# Minibinder variants against an actinomycete general stress protein

The target was the general stress protein FMN-binding split barrel domain-containing protein from Actinomycetes.

Target sequence: MSDDTRSPEQIVADLIEKSPICMITTTIGPDGRLLSRPMTRQSSDFDGTLRLLAPRDGDLVSEIATNRQVNVSVQSSDGFVSVAGRAAVDDDRNAVAENWSPAVDDAWFPDGSEEATSILVHADSAEYWDSSGSSIAHIASFVRAAVSRDDRAPDMGDSGTVEL

Starting minibinder sequence: SLSDIRITSARIVFLPEGKTVDVTVTVRYRNRGVPREFSVTARGYPTSKAAYEAALRKAEARLAEIEAAN

Backbone model:
Amino acid sequence: MSDDTRSPEQIVADLIEKSPICMITTTIGPDGRLLSRPMTRQSSDFDGTLRLLAPRDGDLVSEIATNRQVNVSVQSSDGFVSVAGRAAVDDDRNAVAENWSPAVDDAWFPDGSEEATSILVHADSAEYWDSSGSSIAHIASFVRAAVSRDDRAPDMGDSGTVEL
Amino acid sequence: SLSDIRITSARIVFLPEGKTVDVTVTVRYRNRGVPREFSVTARGYPTSKAAYEAALRKAEARLAEIEAAN
Repeated sequence: MSDDTRSPEQIVADLIEKSPICMITTTIGPDGRLLSRPMTRQSSDFDGTLRLLAPRDGDLVSEIATNRQVNVSVQSSDGFVSVAGRAAVDDDRNAVAENWSPAVDDAWFPDGSEEATSILVHADSAEYWDSSGSSIAHIASFVRAAVSRDDRAPDMGDSGTVEL
Repeated sequence: SLSDIRITSARIVFLPEGKTVDVTVTVRYRNRGVPREFSVTARGYPTSKAAYEAALRKAEARLAEIEAAN
């Protein structure tokens, strides 16, 4: 798999694939207090959306009904992902059953898929940190290759930062 | 001169109102053995791939300026 040609979504998906368990953070209560808990993830694809499993009648469902803003984080040996987005319950029983992964989901929901619902998280942003040791020598190669692009850019807000 | 240049992270921001994407990359490198890093942002692209490629070009331009200042 070549890192040079992957989209940012593909990079996120590859990192997420390393672990079926993620942490989701929600707001609880009117004072903005945050709580996190582990959850299983139903898909490794990331096209700007994550699908998670949650207890169907649990506190998480009521928390996202009150405030849709959530964060989902995934940690693996190859890196980290943080997704900030908006959550919604998707209780399509066929989708829950069809996306069920017995190797992991049976342990989390021993009474079966009727105890679970899907949570869709639509990303507002995703950030990843790649610790797999990938070289960025391709940045220099990219410049030397002088790849011509259509430079008709949409409205650009340009910024840069310097950090130690 | 510059060594050990790597992208350590990237942030993708989806902007549904304008149907655009911003990407920020963070680059780490060594300048005469001293570790340094910076971030650059490309904004307002129609896809994350286009924004990422633009951010990489900005990072490469910044590295070239840093090297030239040495």

All structures and binding outcomes described here were predicted by computation, and none was measured.

## I7V

When I7V was modeled, the complex with the target was essentially unaffected. Ile7, on the binder's first strand, had rested against target Ile136 and Ile139. Valine, one carbon smaller, only grazed those residues and Ser135 in a shifted pose. The looser packing seemed to cost little, and the starting design was retained.

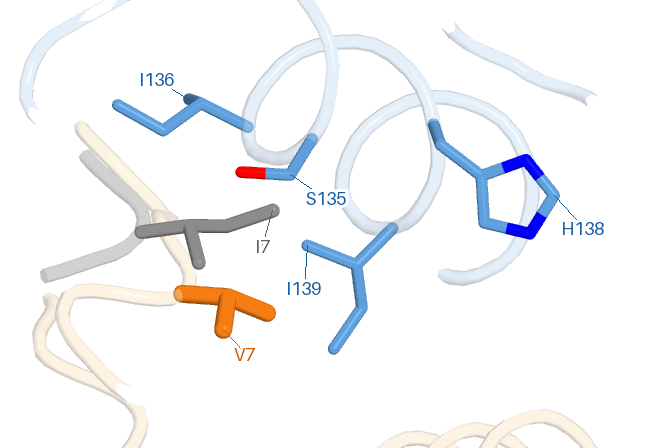
I7V beside target Ser135, Ile136, His138 and Ile139, with the old side chain in gray, the new one in orange and target residues in blue. Only one of the repeated predictions is pictured each time, with dashes for its possible hydrogen bonds; the text follows the consensus of the predictions, so the two can differ.

## I12V+R57K+R62Q

Once I12V+R57K+R62Q was introduced, the design became a far weaker binder in the prediction. On the binder's first strand, Ile12 had packed against target Pro8 and made a backbone hydrogen bond with Ala126, while the binder's helix residues Arg57 and Arg62 had no consistent contact. The mutant could not be placed reliably on the target. Shortening Ile12 was the likeliest cause, although it was not tested alone.

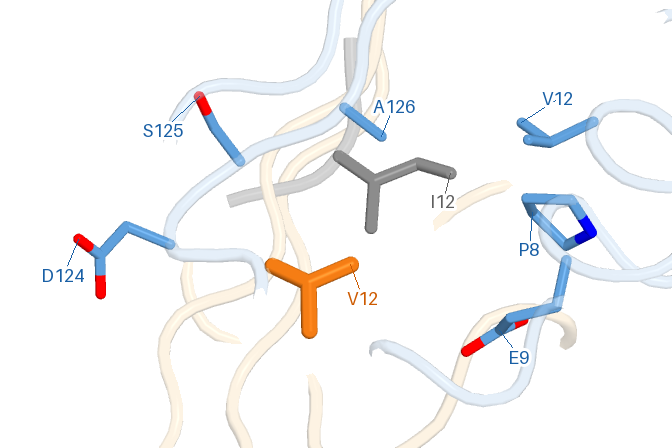
I12V laid onto the earlier design's pose, near target Pro8, Glu9, Val12 and Ala126.

## R57L

Predicted binding to the target under R57L was preserved. Neither arginine nor leucine at this binder helix position held a steady contact. The pose moved and binder Glu60 came to touch target Ala146, but with no clear benefit, so the starting design remained the best design so far.

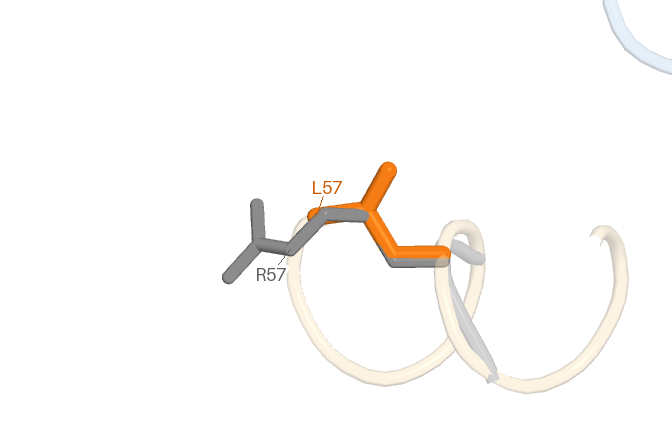
R57L with the old binder laid onto the new pose and no target residue near enough to draw.

## A10V

When A10V was modeled, the complex was greatly stabilized. Ala10, on the binder's first strand, had already packed against target Tyr128 and shared a backbone hydrogen bond with it. Valine kept both interactions and also reached target Pro8. As the pose adjusted, binder Ser9 gained packing and a hydrogen bond with target Glu127, and binder Ile12 met target Glu9.

Valine probably filled space that alanine had left open, and its branched side chain also suits a strand. The mutation was carried forward.

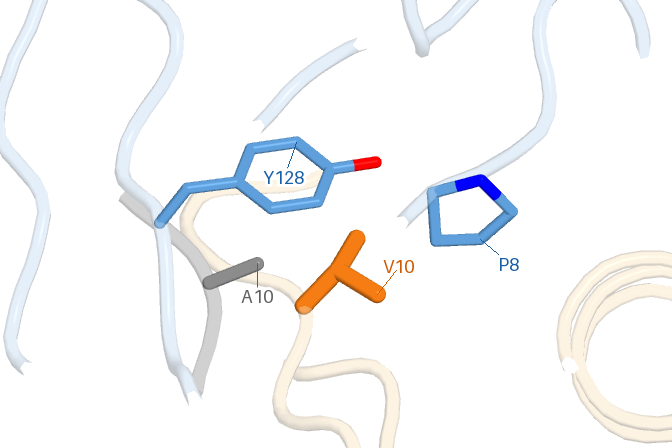
A10V with target Pro8 and Tyr128.

## V13D

Once V13D was added to the A10V design, the binder was predicted to be neither tighter nor weaker. Both valine and aspartate at this strand position only brushed target Asp124 and Ser125. The pose shifted and the salt bridge from binder Arg11 to target Glu127 disappeared, which suggested that this charge pair was dispensable. The mutant was set aside.

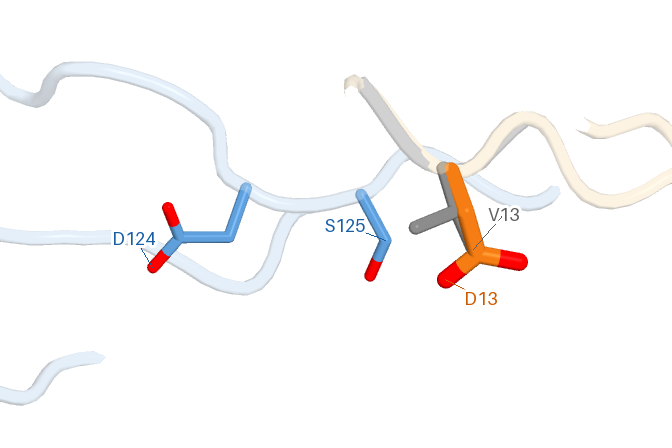
V13D next to target Asp124 and Ser125.

## T8A

Modeled binding under T8A was about the same. In the best design so far, the strand residue Thr8 made only glancing contact with target Tyr128, Trp129 and Asp130, and alanine still skimmed the aromatic pair. Binder Phe14 stopped packing against target Asp124 without evident cost. The threonine side chain appeared to contribute little, and it was left in place.

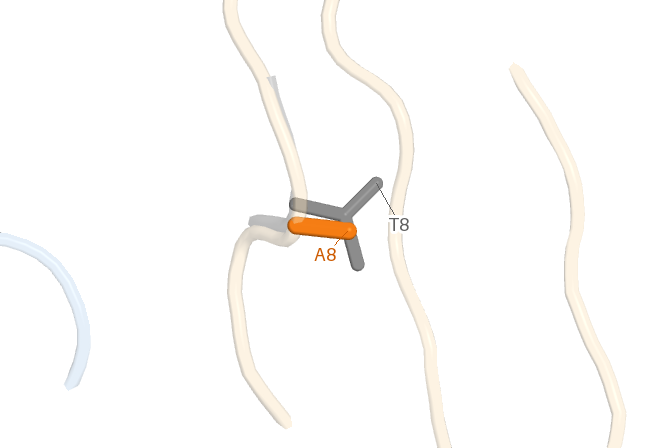
T8A, with no target residue close enough to be shown.

## I7V on the A10V background

When I7V was modeled alongside Val10, the stability of the complex was unaffected. Binder Ile7 had packed against target Ser135, Ile136 and Ile139, and valine gave up only Ile136. Either branched hydrophobic residue seemed adequate against this target helix, and the A10V design stayed the best so far.

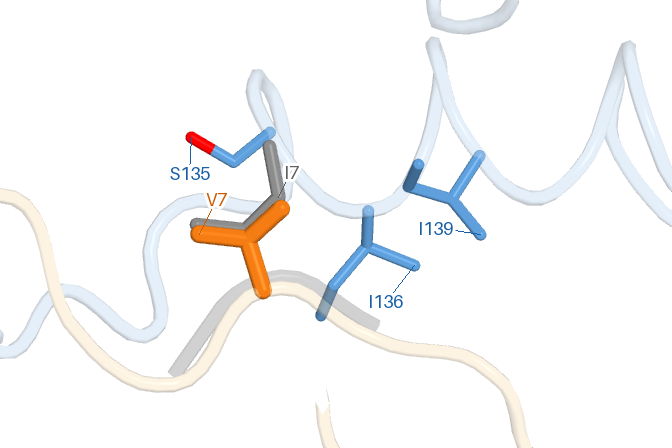
I7V against target Ser135, Ile136 and Ile139.

## V10L

Once V10L was introduced, the design was predicted to bind far more weakly. Leucine kept the backbone hydrogen bond with target Tyr128 and the contact with Pro8, but packed against target Ile11 in place of Tyr128. In the shifted pose, binder Ser9 lost target Glu127 and binder Ile12 lost target Glu9.

A backbone hydrogen bond from binder Thr8 to target Asp130 and a contact between binder Tyr52 and target Ile11 did not compensate. Leucine was probably too long or poorly shaped for a space that valine fitted, so Val10 stayed.

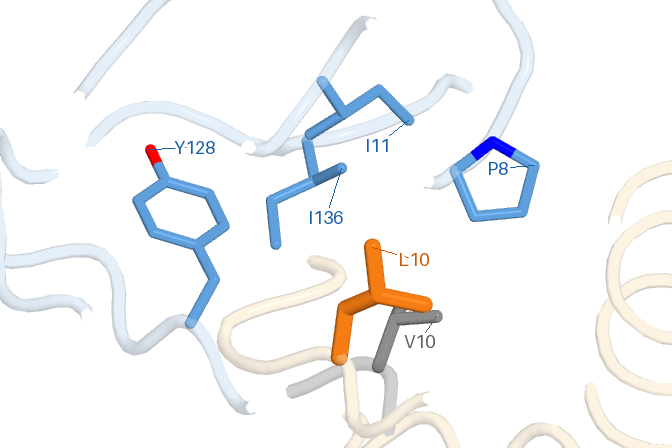
V10L among target Pro8, Ile11, Tyr128 and Ile136.

## K49R

Computed binding under K49R was preserved. Lys49, near the start of the binder's helix, had lightly touched target Thr5, Ser7 and Pro8. Arginine donated a hydrogen bond to the Thr5 backbone and lay against Ser7. These closer contacts brought no clear advantage, perhaps because water competes for such polar groups, and lysine was retained.

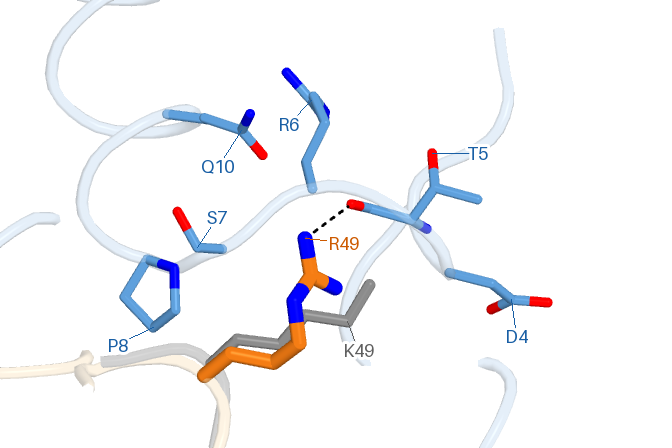
K49R near target Thr5, Ser7, Pro8 and their neighbors.

## S3Y

When S3Y was modeled, the complex was destabilized. Ser3, in the binder's N-terminal loop, had no steady partner, whereas tyrosine packed against target Val162 and Leu164. The pose also moved, and binder Phe14 and Ser48 lost their contacts with target Glu9, including the Ser48 hydrogen bond. Phe14 met target Gly48 instead, and binder Lys19 formed a salt bridge with Glu9. The new contacts apparently were worth less than those they displaced, and the mutation was dropped.

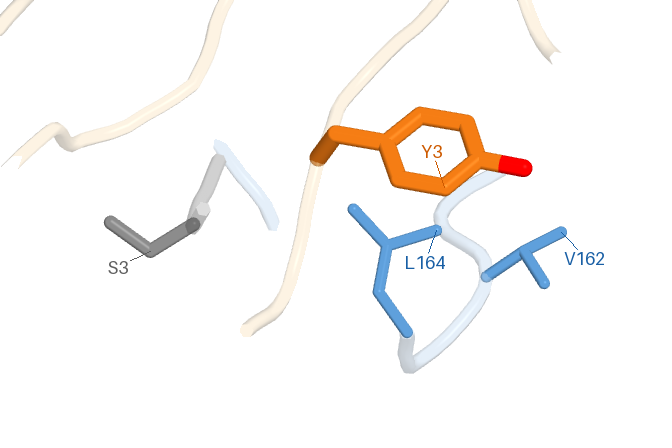
S3Y with target Val162 and Leu164, the old binder laid onto the new pose.

## Y52T

Once Y52T was introduced, predicted binding became far weaker. Tyr52 had extended from the binder's helix to pack against target Pro8, which the short threonine scarcely reached. Binder Ile12 and Ser48 also lost their packing against target Glu9. The large ring probably covered the proline and helped seat these nearby residues, so tyrosine was kept.

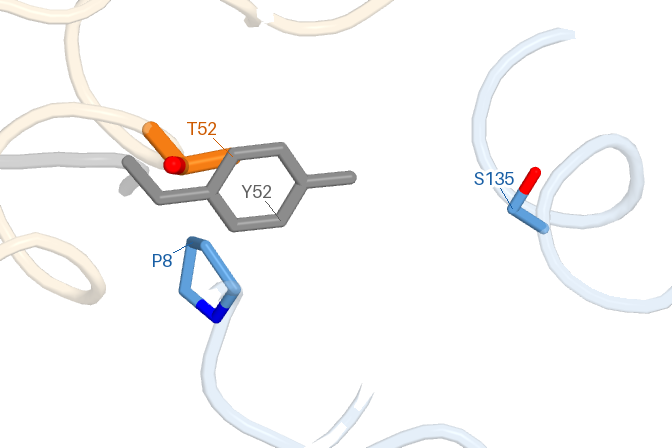
Y52T with target Pro8 and Ser135.

## I7V+V13D+E60A

Predicted binding under I7V+V13D+E60A was improved. On the binder's strand, Val7 kept target Ser135 and Ile139 but lost Ile136, Asp13 stayed marginal, and Arg11 lost its salt bridge with target Glu127. On the binder's helix, Glu60 had lain against target Phe142, whereas Ala60 packed against Val143. Binder Leu56 and Arg57 now reached Phe142, and binder Tyr52 gained a hydrogen bond with target His138.

Removing a charged side chain may have let the helix settle onto this hydrophobic surface. I7V and V13D had each been neutral, but E60A was never tested alone, so the gain belonged to the combination. All three mutations were carried forward.

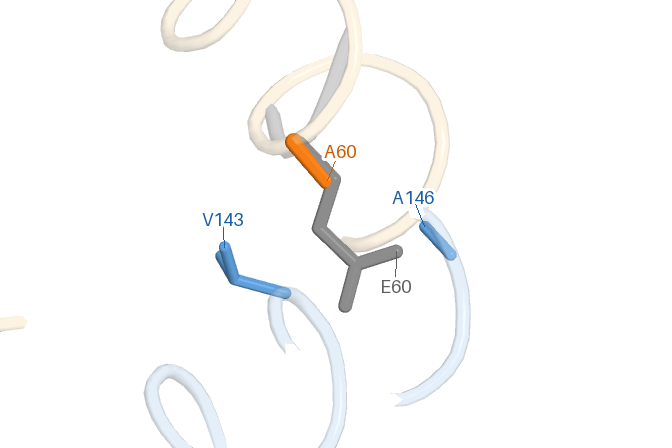
E60A near target Val143 and Ala146, with the old binder laid onto the new pose.

## S9E

When S9E was modeled, the complex was strongly destabilized. Ser9, on the binder's first strand, had hydrogen-bonded to target Glu127 and packed against both it and Trp129. Glutamate kept the Trp129 contact but put a negative charge beside Glu127, probably exchanging a hydrogen bond for repulsion. Binder Val10 also lost target Pro8, and new contacts from binder Phe14 to target Phe46 and Gly48 did not offset the damage. Ser9 was retained.

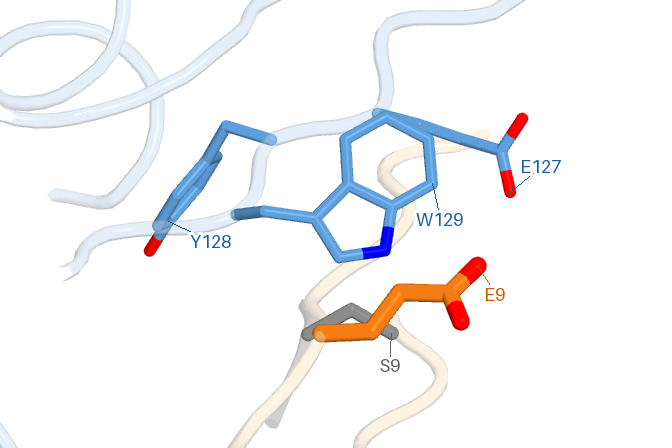
S9E beside target Glu127, Tyr128 and Trp129.

## I5Y+S9V+A64W

Once I5Y+S9V+A64W was introduced, the design became a weaker binder in the model. In the binder's loop, Tyr5 kept isoleucine's contact with target Ile139 and added Ala140. On its helix, Trp64 reached target Val147, Ala153 and Met156, where alanine had no steady contact. Binder Val9 still touched target Trp129 but lost Glu127, having no hydroxyl to offer it.

Elsewhere, binder Phe14 gained target Phe46, but binder Val10 and Ser48 lost packing against target Pro8 and Glu9, respectively, and binder Tyr52 lost its hydrogen bond with target His138. These losses may have outweighed the added aromatic packing, though no single mutation could be blamed. None was kept.

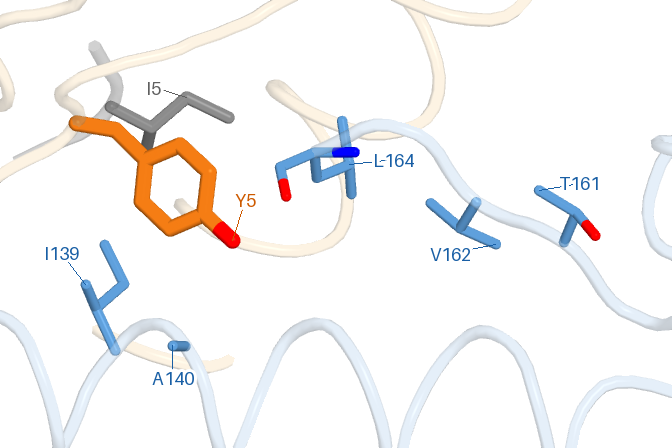
I5Y among target Ile139, Ala140, Thr161, Val162 and Leu164.

## E67H

Computed binding under E67H was improved. Glu67, near the end of the binder's helix, had no consistent contact with the target. Histidine packed against target Leu164, and binder Leu2 gained a contact with the same residue. A largely uncharged ring plausibly suited that leucine better than a carboxylate did, allowing both ends of the binder to gather around it. This mutant became the best design so far.

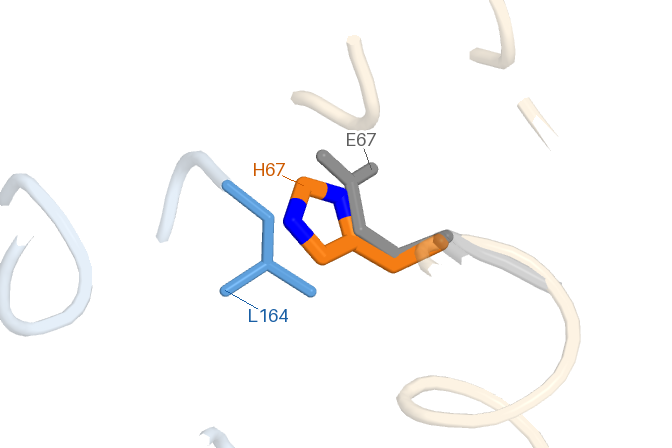
E67H with target Leu164, the old binder laid onto the new pose.

## V7I

When the reversion V7I was modeled, the complex was about as stable as before. At this binder strand position, isoleucine and valine both packed against target Ser135 and Ile139 and hydrogen-bonded to Ser135 through their backbone. The extra carbon again made little difference, and Val7 stayed.

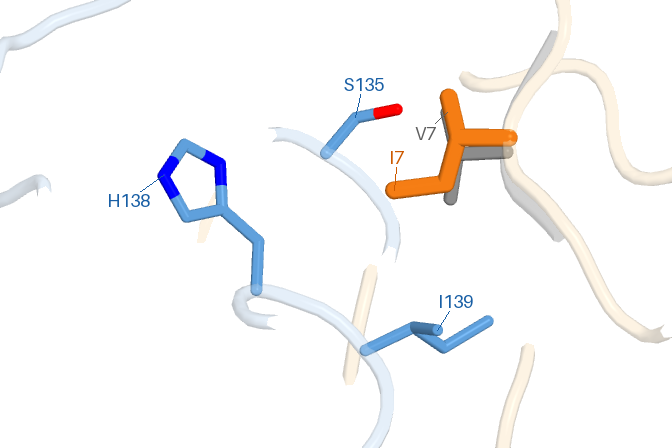
V7I against target Ser135, His138 and Ile139.

## R6A

Once R6A was introduced, expected binding was neither tighter nor weaker. Arg6, at the start of the binder's first strand, had only skimmed target Ile136 and Thr161. Alanine packed against Ile136, while the backbone of binder Val7 lost its hydrogen bond with target Ser135. The long, charged side chain seemed unnecessary, but its removal was not carried forward.

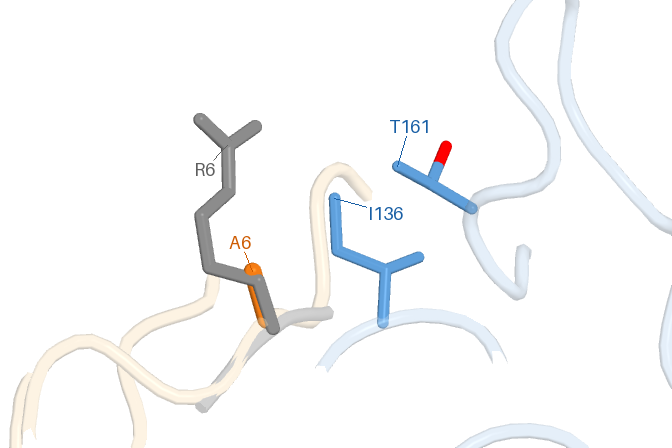
R6A near target Ile136 and Thr161.

## E53L

Predicted binding under E53L was preserved. Glu53 on the binder's helix already lay against target Phe142, and leucine did likewise, while binder Leu63 picked up target Ile139. The nonpolar stem of glutamate may already have supplied the useful packing here. The best design so far was unchanged.

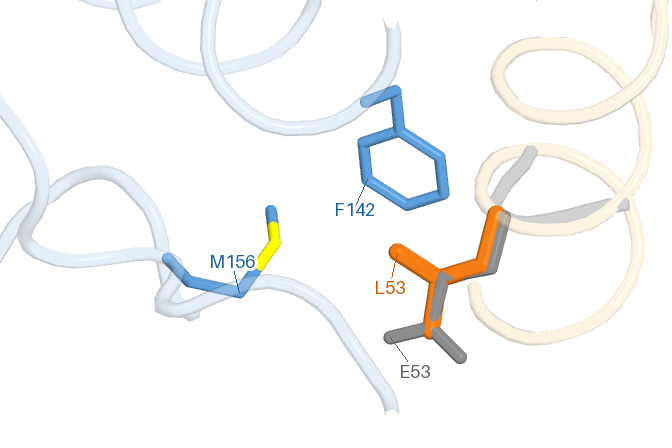
E53L with target Phe142 and Met156.

## D4S+I12M+Y52Q

When D4S+I12M+Y52Q was modeled, the complex was severely destabilized, and no dependable binding arrangement emerged. In the binder's loop, Asp4 had hydrogen-bonded to target Thr161 and paired with the Val162 backbone, despite the like charge of nearby Glu163. Binder Ile12 had packed against target Pro8 and Glu9 and paired with the Ala126 backbone, while binder Tyr52 had spanned target Pro8 and His138.

Disturbed packing around Pro8 would fit the earlier mutants at positions 12 and 52, but the three mutations could not be separated. The mutant was discarded.

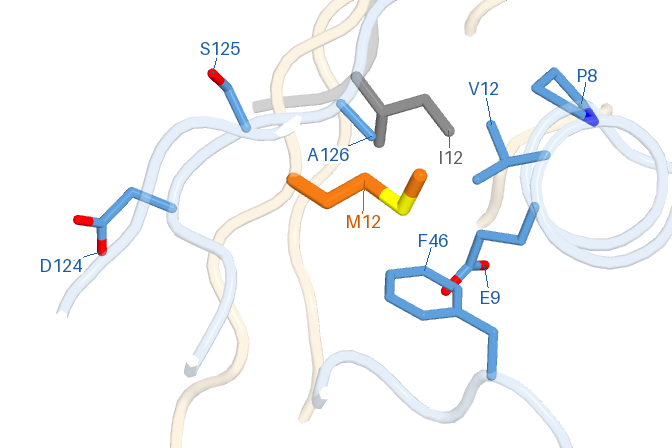
I12M laid onto the earlier design's pose, near target Pro8, Glu9, Val12, Phe46 and Ala126.

## I7V+A10V+V13D+E60A+E67H

The best design overall carried I7V+A10V+V13D+E60A+E67H. It was predicted to bind far better than the starting design, with a confidently modeled interface.

Final sequence: SLSDIRVTSVRIDFLPEGKTVDVTVTVRYRNRGVPREFSVTARGYPTSKAAYEAALRKAAARLAEIHAAN

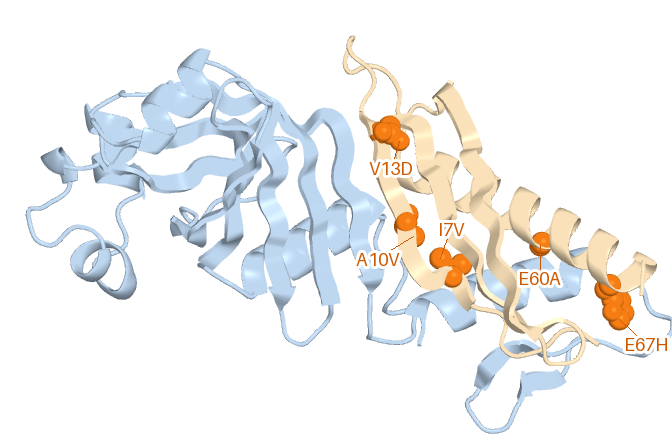
The whole final complex, with the target in pale blue, the binder in pale orange and side chains that differ from the start as orange spheres.

## What the predictions favored

The predictions favored a binder strand paired with the backbone of target Asp124, Ala126 and Tyr128, together with closely fitted packing around target Pro8. Binder position 10 did much better with valine than with the smaller alanine or the longer leucine, and position 52 did much better with tyrosine than with threonine. Binder Ile12 also looked worth keeping, although it was only changed in combinations. Opposite target Glu127, position 9 favored serine, a small, neutral hydrogen-bond donor. Binder Phe14 and Ser48 contacted target Glu9 in the best design but were never varied.

Along the target helix bearing Ile139, Phe142 and Val143, the favored design placed Leu56 and a small Ala60, with either valine or isoleucine serving at position 7. The binder's N-terminal loop paired with target Val162 and Leu164, and histidine at binder position 67 was preferred to glutamate beside that leucine. Binder positions 6, 8, 13, 49, 53 and 57 tolerated the single mutations tried.

The predictions argued against an acidic residue facing target Glu127, against underfilling or crowding the space around Pro8, and against bulky peripheral additions that came at the expense of contacts with target Pro8, Glu9 and Glu127.